The starting design is a 63-residue minibinder with two helices, the first of which lies along a helix of its target, a multi-ubiquitin domain-containing protein from Burkholderiaceae. Every structure here is predicted, and every binding outcome is inferred from those models rather than measured.

Target sequence: MRDANFDEQADRQAAPDGGHGGNPLAPNSLGSDLAQALRKVEEAEGEIAKGEADLDEAIHELEELEHSHPVRIVVNTKQVEMPHNRASGLAIKERAIAVGVNIKLDFVLFAELGDGRQEVVKDDQIIHLHSEQRFEAIDNDDHS

Starting design: SNSKEVERINNKMFYLISDLIDALKALKKAKGDEKEQKKIRKEIRSIVRKLYALLKKRAKVLA

Predicted complex (target, then binder):
Amino acid sequence: MRDANFDEQADRQAAPDGGHGGNPLAPNSLGSDLAQALRKVEEAEGEIAKGEADLDEAIHELEELEHSHPVRIVVNTKQVEMPHNRASGLAIKERAIAVGVNIKLDFVLFAELGDGRQEVVKDDQIIHLHSEQRFEAIDNDDHS
Amino acid sequence: SNSKEVERINNKMFYLISDLIDALKALKKAKGDEKEQKKIRKEIRSIVRKLYALLKKRAKVLA
């Protein structure tokens, strides 16, 4: 029997009467203390693994909710239905073009902030969308 | 009307749902970085608290 992983189940403590041994590091409680610590390691690893699985499930459930909620935004005064409440600036422009907004992909996209200011949305920037959120796509050059 | 108020609440909830997804994914990526994980868990608790408040408000409007 050569199992190096000793599986000692010390579920109750015995109080040793002889608390001396000539060596202050003598292992009068070492076995039970180590076994208890190893049980805590095993419990912690199990809790971590369950937590990670629950986290994956929660993410999946939230993503299903997000994907089932299309959002209608406004690009250059036209309503554009986005299939999800998140999109890249490029995806916003692509969808706007597909529904007939008169813009090109190289236009600069601006998001209207709640205080009337505007902020550039880069093509690879993913943003959160809300209902009736307003965007302007503007030619970087003369667009007469 | 109640329909417009529910829509406003729904929009806020979905915005926070997206933030929560990002925070949960960031928590996974921060595995092994205790300081970053603590920061992200604090953000997650804040988002969850806000979502529960919106759910409660939504339930009152729908009642």

The binder's Phe14, Ile17, Leu20, Ile21 and Leu24 form a hydrophobic stripe against target Leu55, Ile59, Leu62 and Leu65. Alongside it, binder Asp22, Lys25, Lys28 and Lys31 make salt bridges to target Arg86, Glu63, Asp56 and Glu52, respectively. Each variant is built on the best design so far, which I call the template.

With F14W/I17M, predicted binding deteriorates versus the template. Binder Phe14 normally rests against target Leu65 and His69, with a backbone hydrogen bond to Asn85, while binder Ile17 meets target Leu62. The variant cannot be placed reliably on the target. A bulkier ring or a more flexible neighbour may spoil the fit, but their effects cannot be separated.

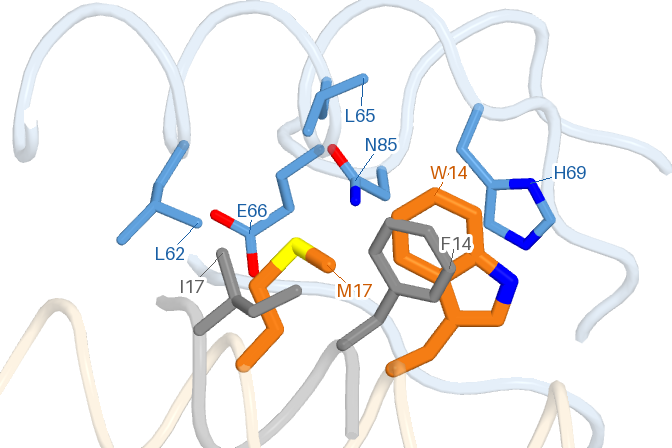
F14W/I17M near target Leu62, Leu65, His69 and Asn85, with old side chains gray, new ones orange and target residues blue. The close-ups each come from a single predicted structure, whose polar contacts are dashed; some don't hold up in repeat predictions, and the text doesn't count them.

L27Y is computed to be neutral for binding. In the first helix, the leucine only grazes target Leu55, whereas tyrosine packs against it. The binder shifts and its Lys28 reaches target Ile59, but the extra contact brings no clear benefit, so the template stays.

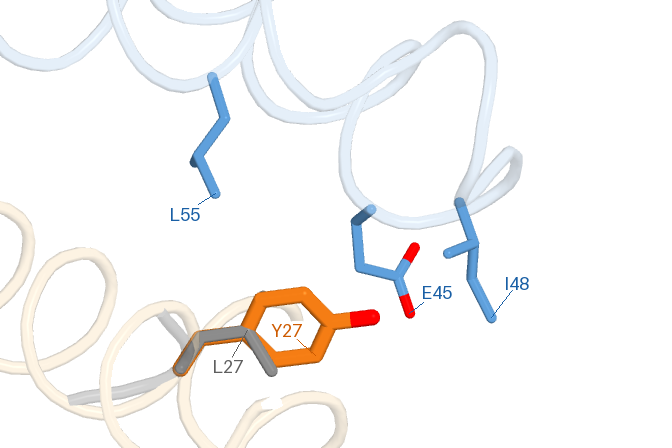
L27Y beside target Glu45, Ile48 and Leu55, with the old binder laid onto the new pose.

K31R seems inconsequential for predicted binding. Either side chain at this loop position pairs with target Glu52, suggesting that the shared positive charge is enough. Lysine is retained.

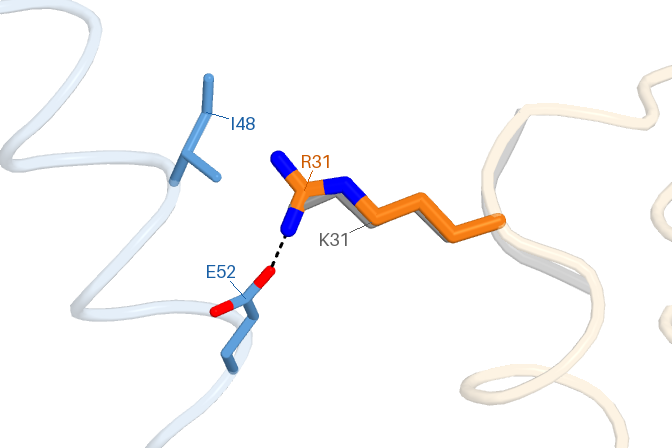
K31R beside target Ile48 and Glu52, with the old binder laid onto the new pose.

Against this target, V48R is modelled as favorable. The valine, on the second helix, has no steady partner. Arginine lies across target Val41 and Glu42 and forms salt bridges with Glu42 and Glu45 as the pose adjusts. Its length and charge probably let it engage an acidic patch that valine cannot reach. This becomes the template.

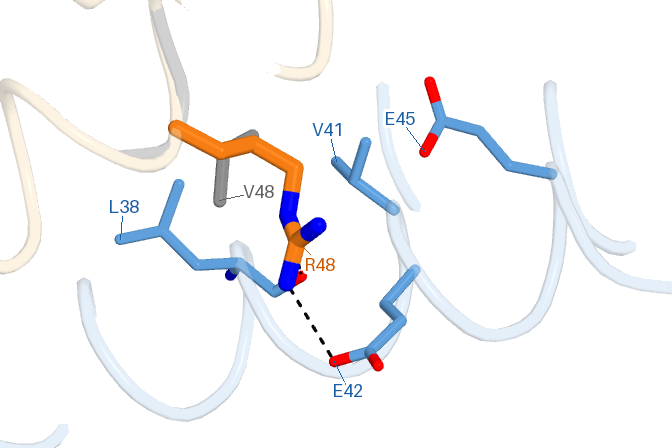
V48R with target Leu38, Val41, Glu42 and Glu45, the old binder superposed on the new pose.

After Y15R/S18N, the binder is expected to hold on more loosely than the template does. On the first helix, Tyr15 leans on target His128, and Ser18 hydrogen-bonds to target Glu66 and Asn85 while touching Arg86 and His128. No dependable pose remains. Asparagine may crowd the serine's polar niche, or arginine may sit poorly near target Arg86.

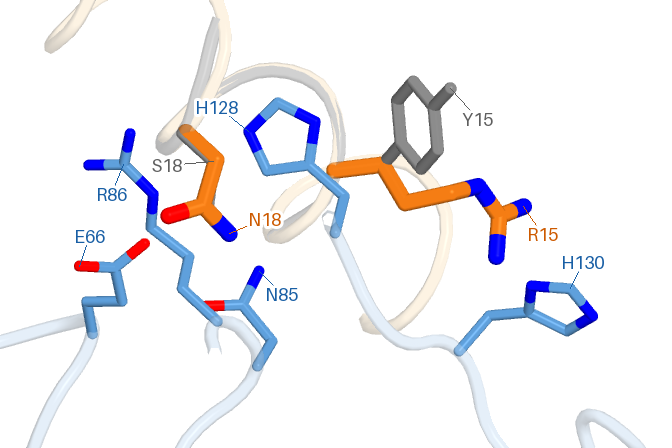
Y15R/S18N near target Glu66, Asn85, Arg86 and His128, with the variant laid onto the earlier pose.

Under the L27F/I44Q variant, the modelled interaction is disfavored. Binder Leu27 brushes target Leu55, and Ile44, on the second helix, packs against target Glu45. With both replaced, the placement becomes uncertain. Since tyrosine was tolerated at 27, I suspect the polar glutamine, though it is not tested alone.

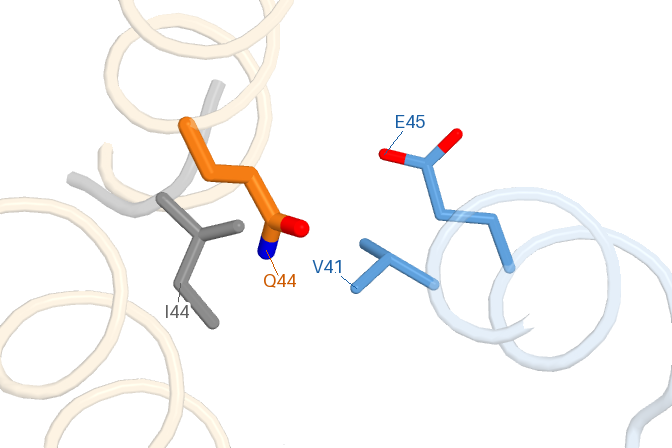
I44Q with target Val41 and Glu45.

With R41L, predicted binding falls below the template's. This second-helix arginine makes only glancing contact with target Glu45, yet the leucine variant has no convincing pose. Losing a positive charge near the acidic patch could matter, but so slight a contact does not explain the result.

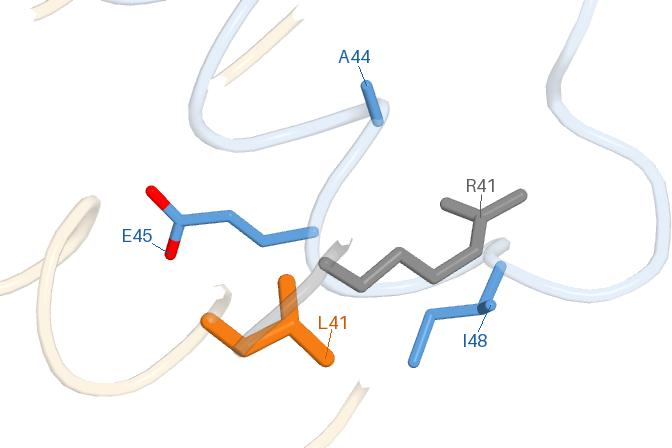
R41L with target Ala44, Glu45 and Ile48.

For F14Y/R48Q, the computed verdict is neutral. Binder Tyr14 keeps the packing against target Leu30 and His69 and the backbone bond to Asn85, but loses Leu65. Binder Gln48 gives up both salt bridges and merely skims target Leu38, Val41 and Glu42. Either glutamine is an adequate substitute or tyrosine compensates for it. Neither mutation is carried forward.

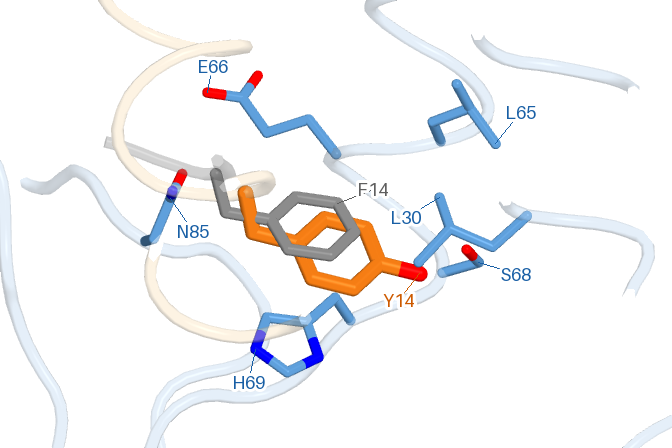
F14Y among target Leu30, Leu65, His69 and Asn85.

Placed in the template, E5R appears to make no difference to predicted binding. Neither side chain, near the start of the first helix, has a lasting target contact, which probably explains why the charge reversal is tolerated. Binder Glu7 picks up target Ser131, but the template is unchanged.

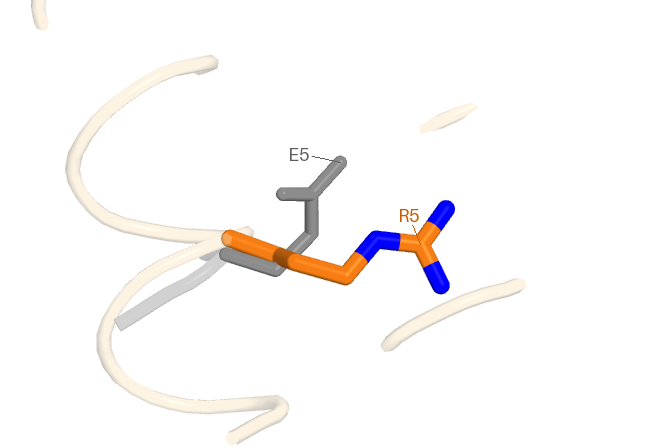
E5R, with no target residue close enough to draw.

N11D is predicted to be favorable with this target. The first-helix asparagine hardly reaches target Ser131. Aspartate settles against target His130 and Ser131 and hydrogen-bonds to both the serine's backbone and its side chain, plausibly because a carboxylate is a strong acceptor for amide and hydroxyl groups. Binder Val6 and Glu7 also gain contact with target Pro24, and Glu7 with Ser131. The template now carries N11D/V48R.

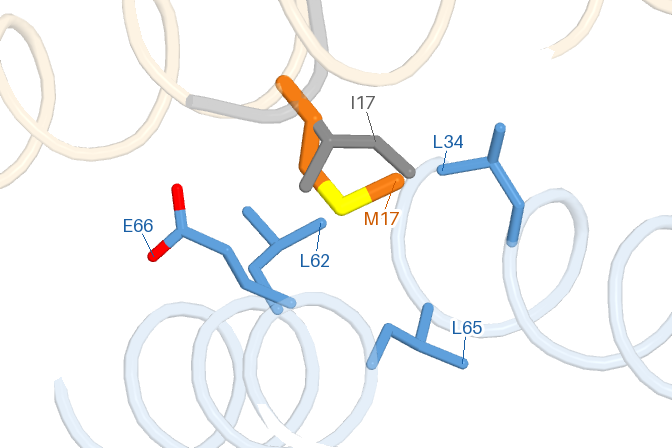

Wait—the I17M/R45K variant precedes N11D, and is built on the template carrying V48R alone. It is expected to hold the target more loosely than that template. Binder Ile17 fits against target Leu34 and Leu62, while binder Arg45 just brushes target Glu45, and the variant has no reliable pose. Both variants containing I17M fare worse, which casts suspicion on methionine without isolating it. The change shown is I17M, among target Leu34, Leu62, Leu65 and Glu66.



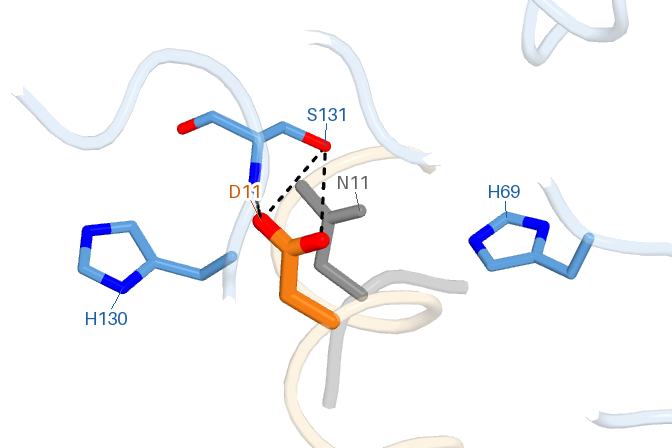
N11D with target His69, His130 and Ser131.

Under R48I, made in the N11D/V48R template, the interaction is predicted to be disfavored. Arginine's packing on target Val41 and Glu42 and its salt bridge to Glu45 disappear, and isoleucine finds no steady partner. The pose shifts, and binder Ser3, Val6 and Glu7 lose contacts with the target's Pro24–Leu25 loop. Taken with valine and glutamine, this suggests that a long polar side chain suits the site better than a branched hydrophobic one.

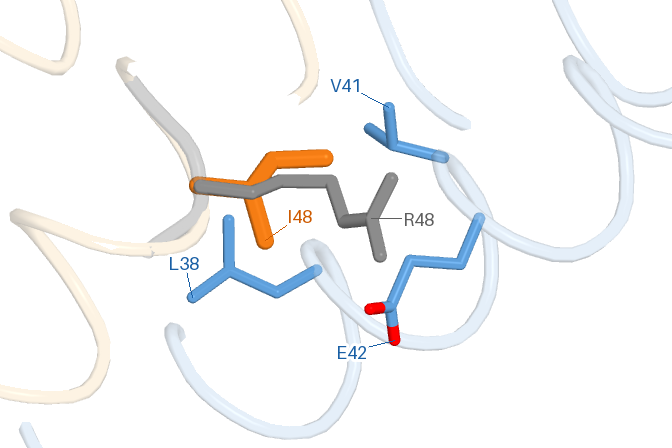
R48I near target Leu38, Val41 and Glu42, with the old binder laid onto the new pose.

With E7D, computed binding deteriorates. Binder Glu7 touches target Pro24 and Ser131, whereas aspartate holds neither. Binder Ser3, Val6 and Ser18 also lose their packing against target Leu25, Pro24 and Arg86, respectively. The charge is unchanged, so shorter reach is the likely cause.

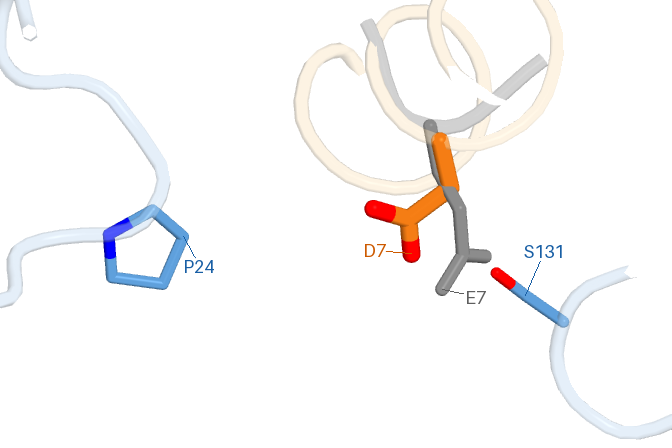
E7D with target Pro24 and Ser131.

D19N/I44V is modelled as stabilizing for binding. Binder residue 19 only grazes target His128, before and after. Binder Ile44, by now in light contact with target Val41 and Glu45, gives way to a valine that packs against Glu45, and binder Lys28 gains target Ile59. These small changes do not clearly explain the gain. Both mutations enter the template.

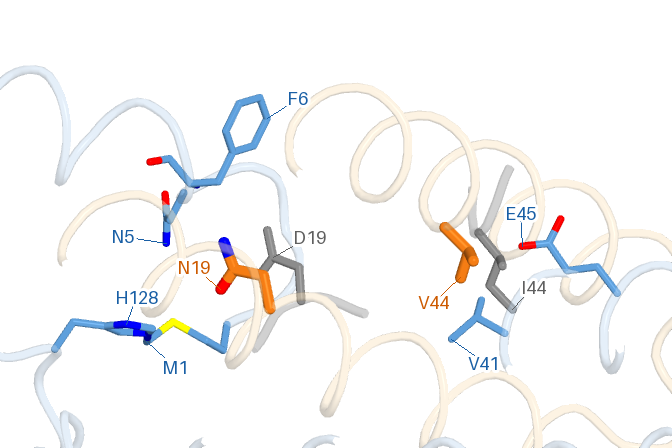
D19N/I44V with target residues including Val41, Glu45 and His128.

N10E/E36L seems inconsequential for predicted binding. Binder Asn10 skims target Pro24 and Leu30, and glutamate sits more firmly on Leu30, while binder residue 36 has no steady contact in either form. Binder Ser3 and Glu7 lose target Leu25 and Pro24, perhaps offsetting the gain. The template stands.

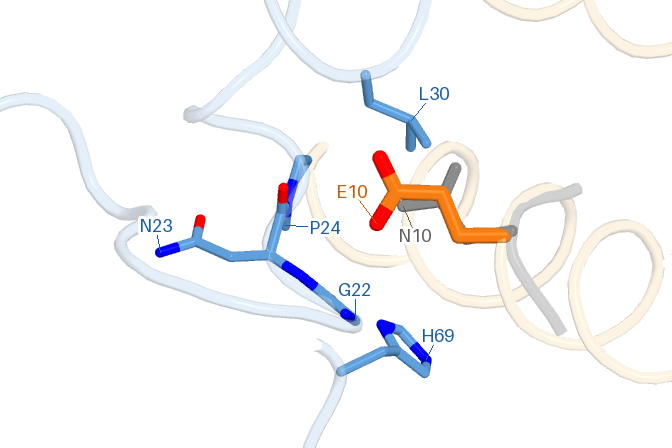
N10E near target Pro24, Leu30 and His69.

V44I has no appreciable predicted effect against this target. The pose shifts, and the restored isoleucine trades valine's packing on target Glu45 for light contact with Val41 and Glu45. Valine stays, but it appears dispensable, which tentatively points to D19N in the earlier gain.

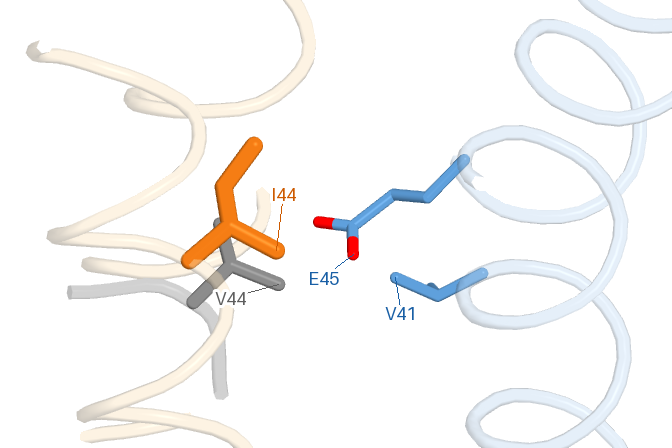
V44I with target Val41 and Glu45.

The best design carries N11D/D19N/I44V/V48R and is predicted to bind far better than the start, with a confidently modelled interface.

Final design: SNSKEVERINDKMFYLISNLIDALKALKKAKGDEKEQKKIRKEVRSIRRKLYALLKKRAKVLA

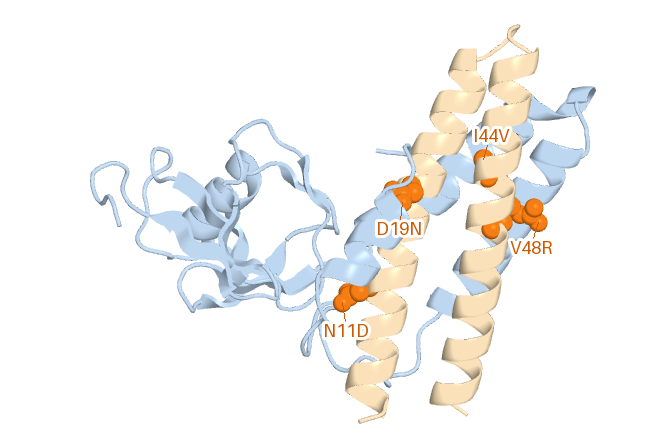
The final complex, with the target pale blue, the binder pale orange and side chains that differ from the start as orange spheres.

The predictions favor a binder that engages this target with both helices. On the first, hydrophobic residues at 14, 17, 20, 21 and 24 cover the target helix from Leu55 to Leu65, flanked by a small hydrogen-bonding Ser18 and salt bridges from Asp22, Lys25 and Lys28. Aspartate at binder position 11 suits target Ser131, and position 7 benefits from glutamate's reach toward target Pro24. On the second helix, Arg45 and Arg48 face the acidic patch at target Glu42 and Glu45, while binder Leu51, Tyr52 and Leu55 cover the surface around target Leu34 and Leu38.

The models disfavor branched hydrophobic residues at binder position 48, leucine in place of Arg41 and a shorter acid at 7. They also argue against F14W/I17M, I17M/R45K, Y15R/S18N and L27F/I44Q, although only as pairs.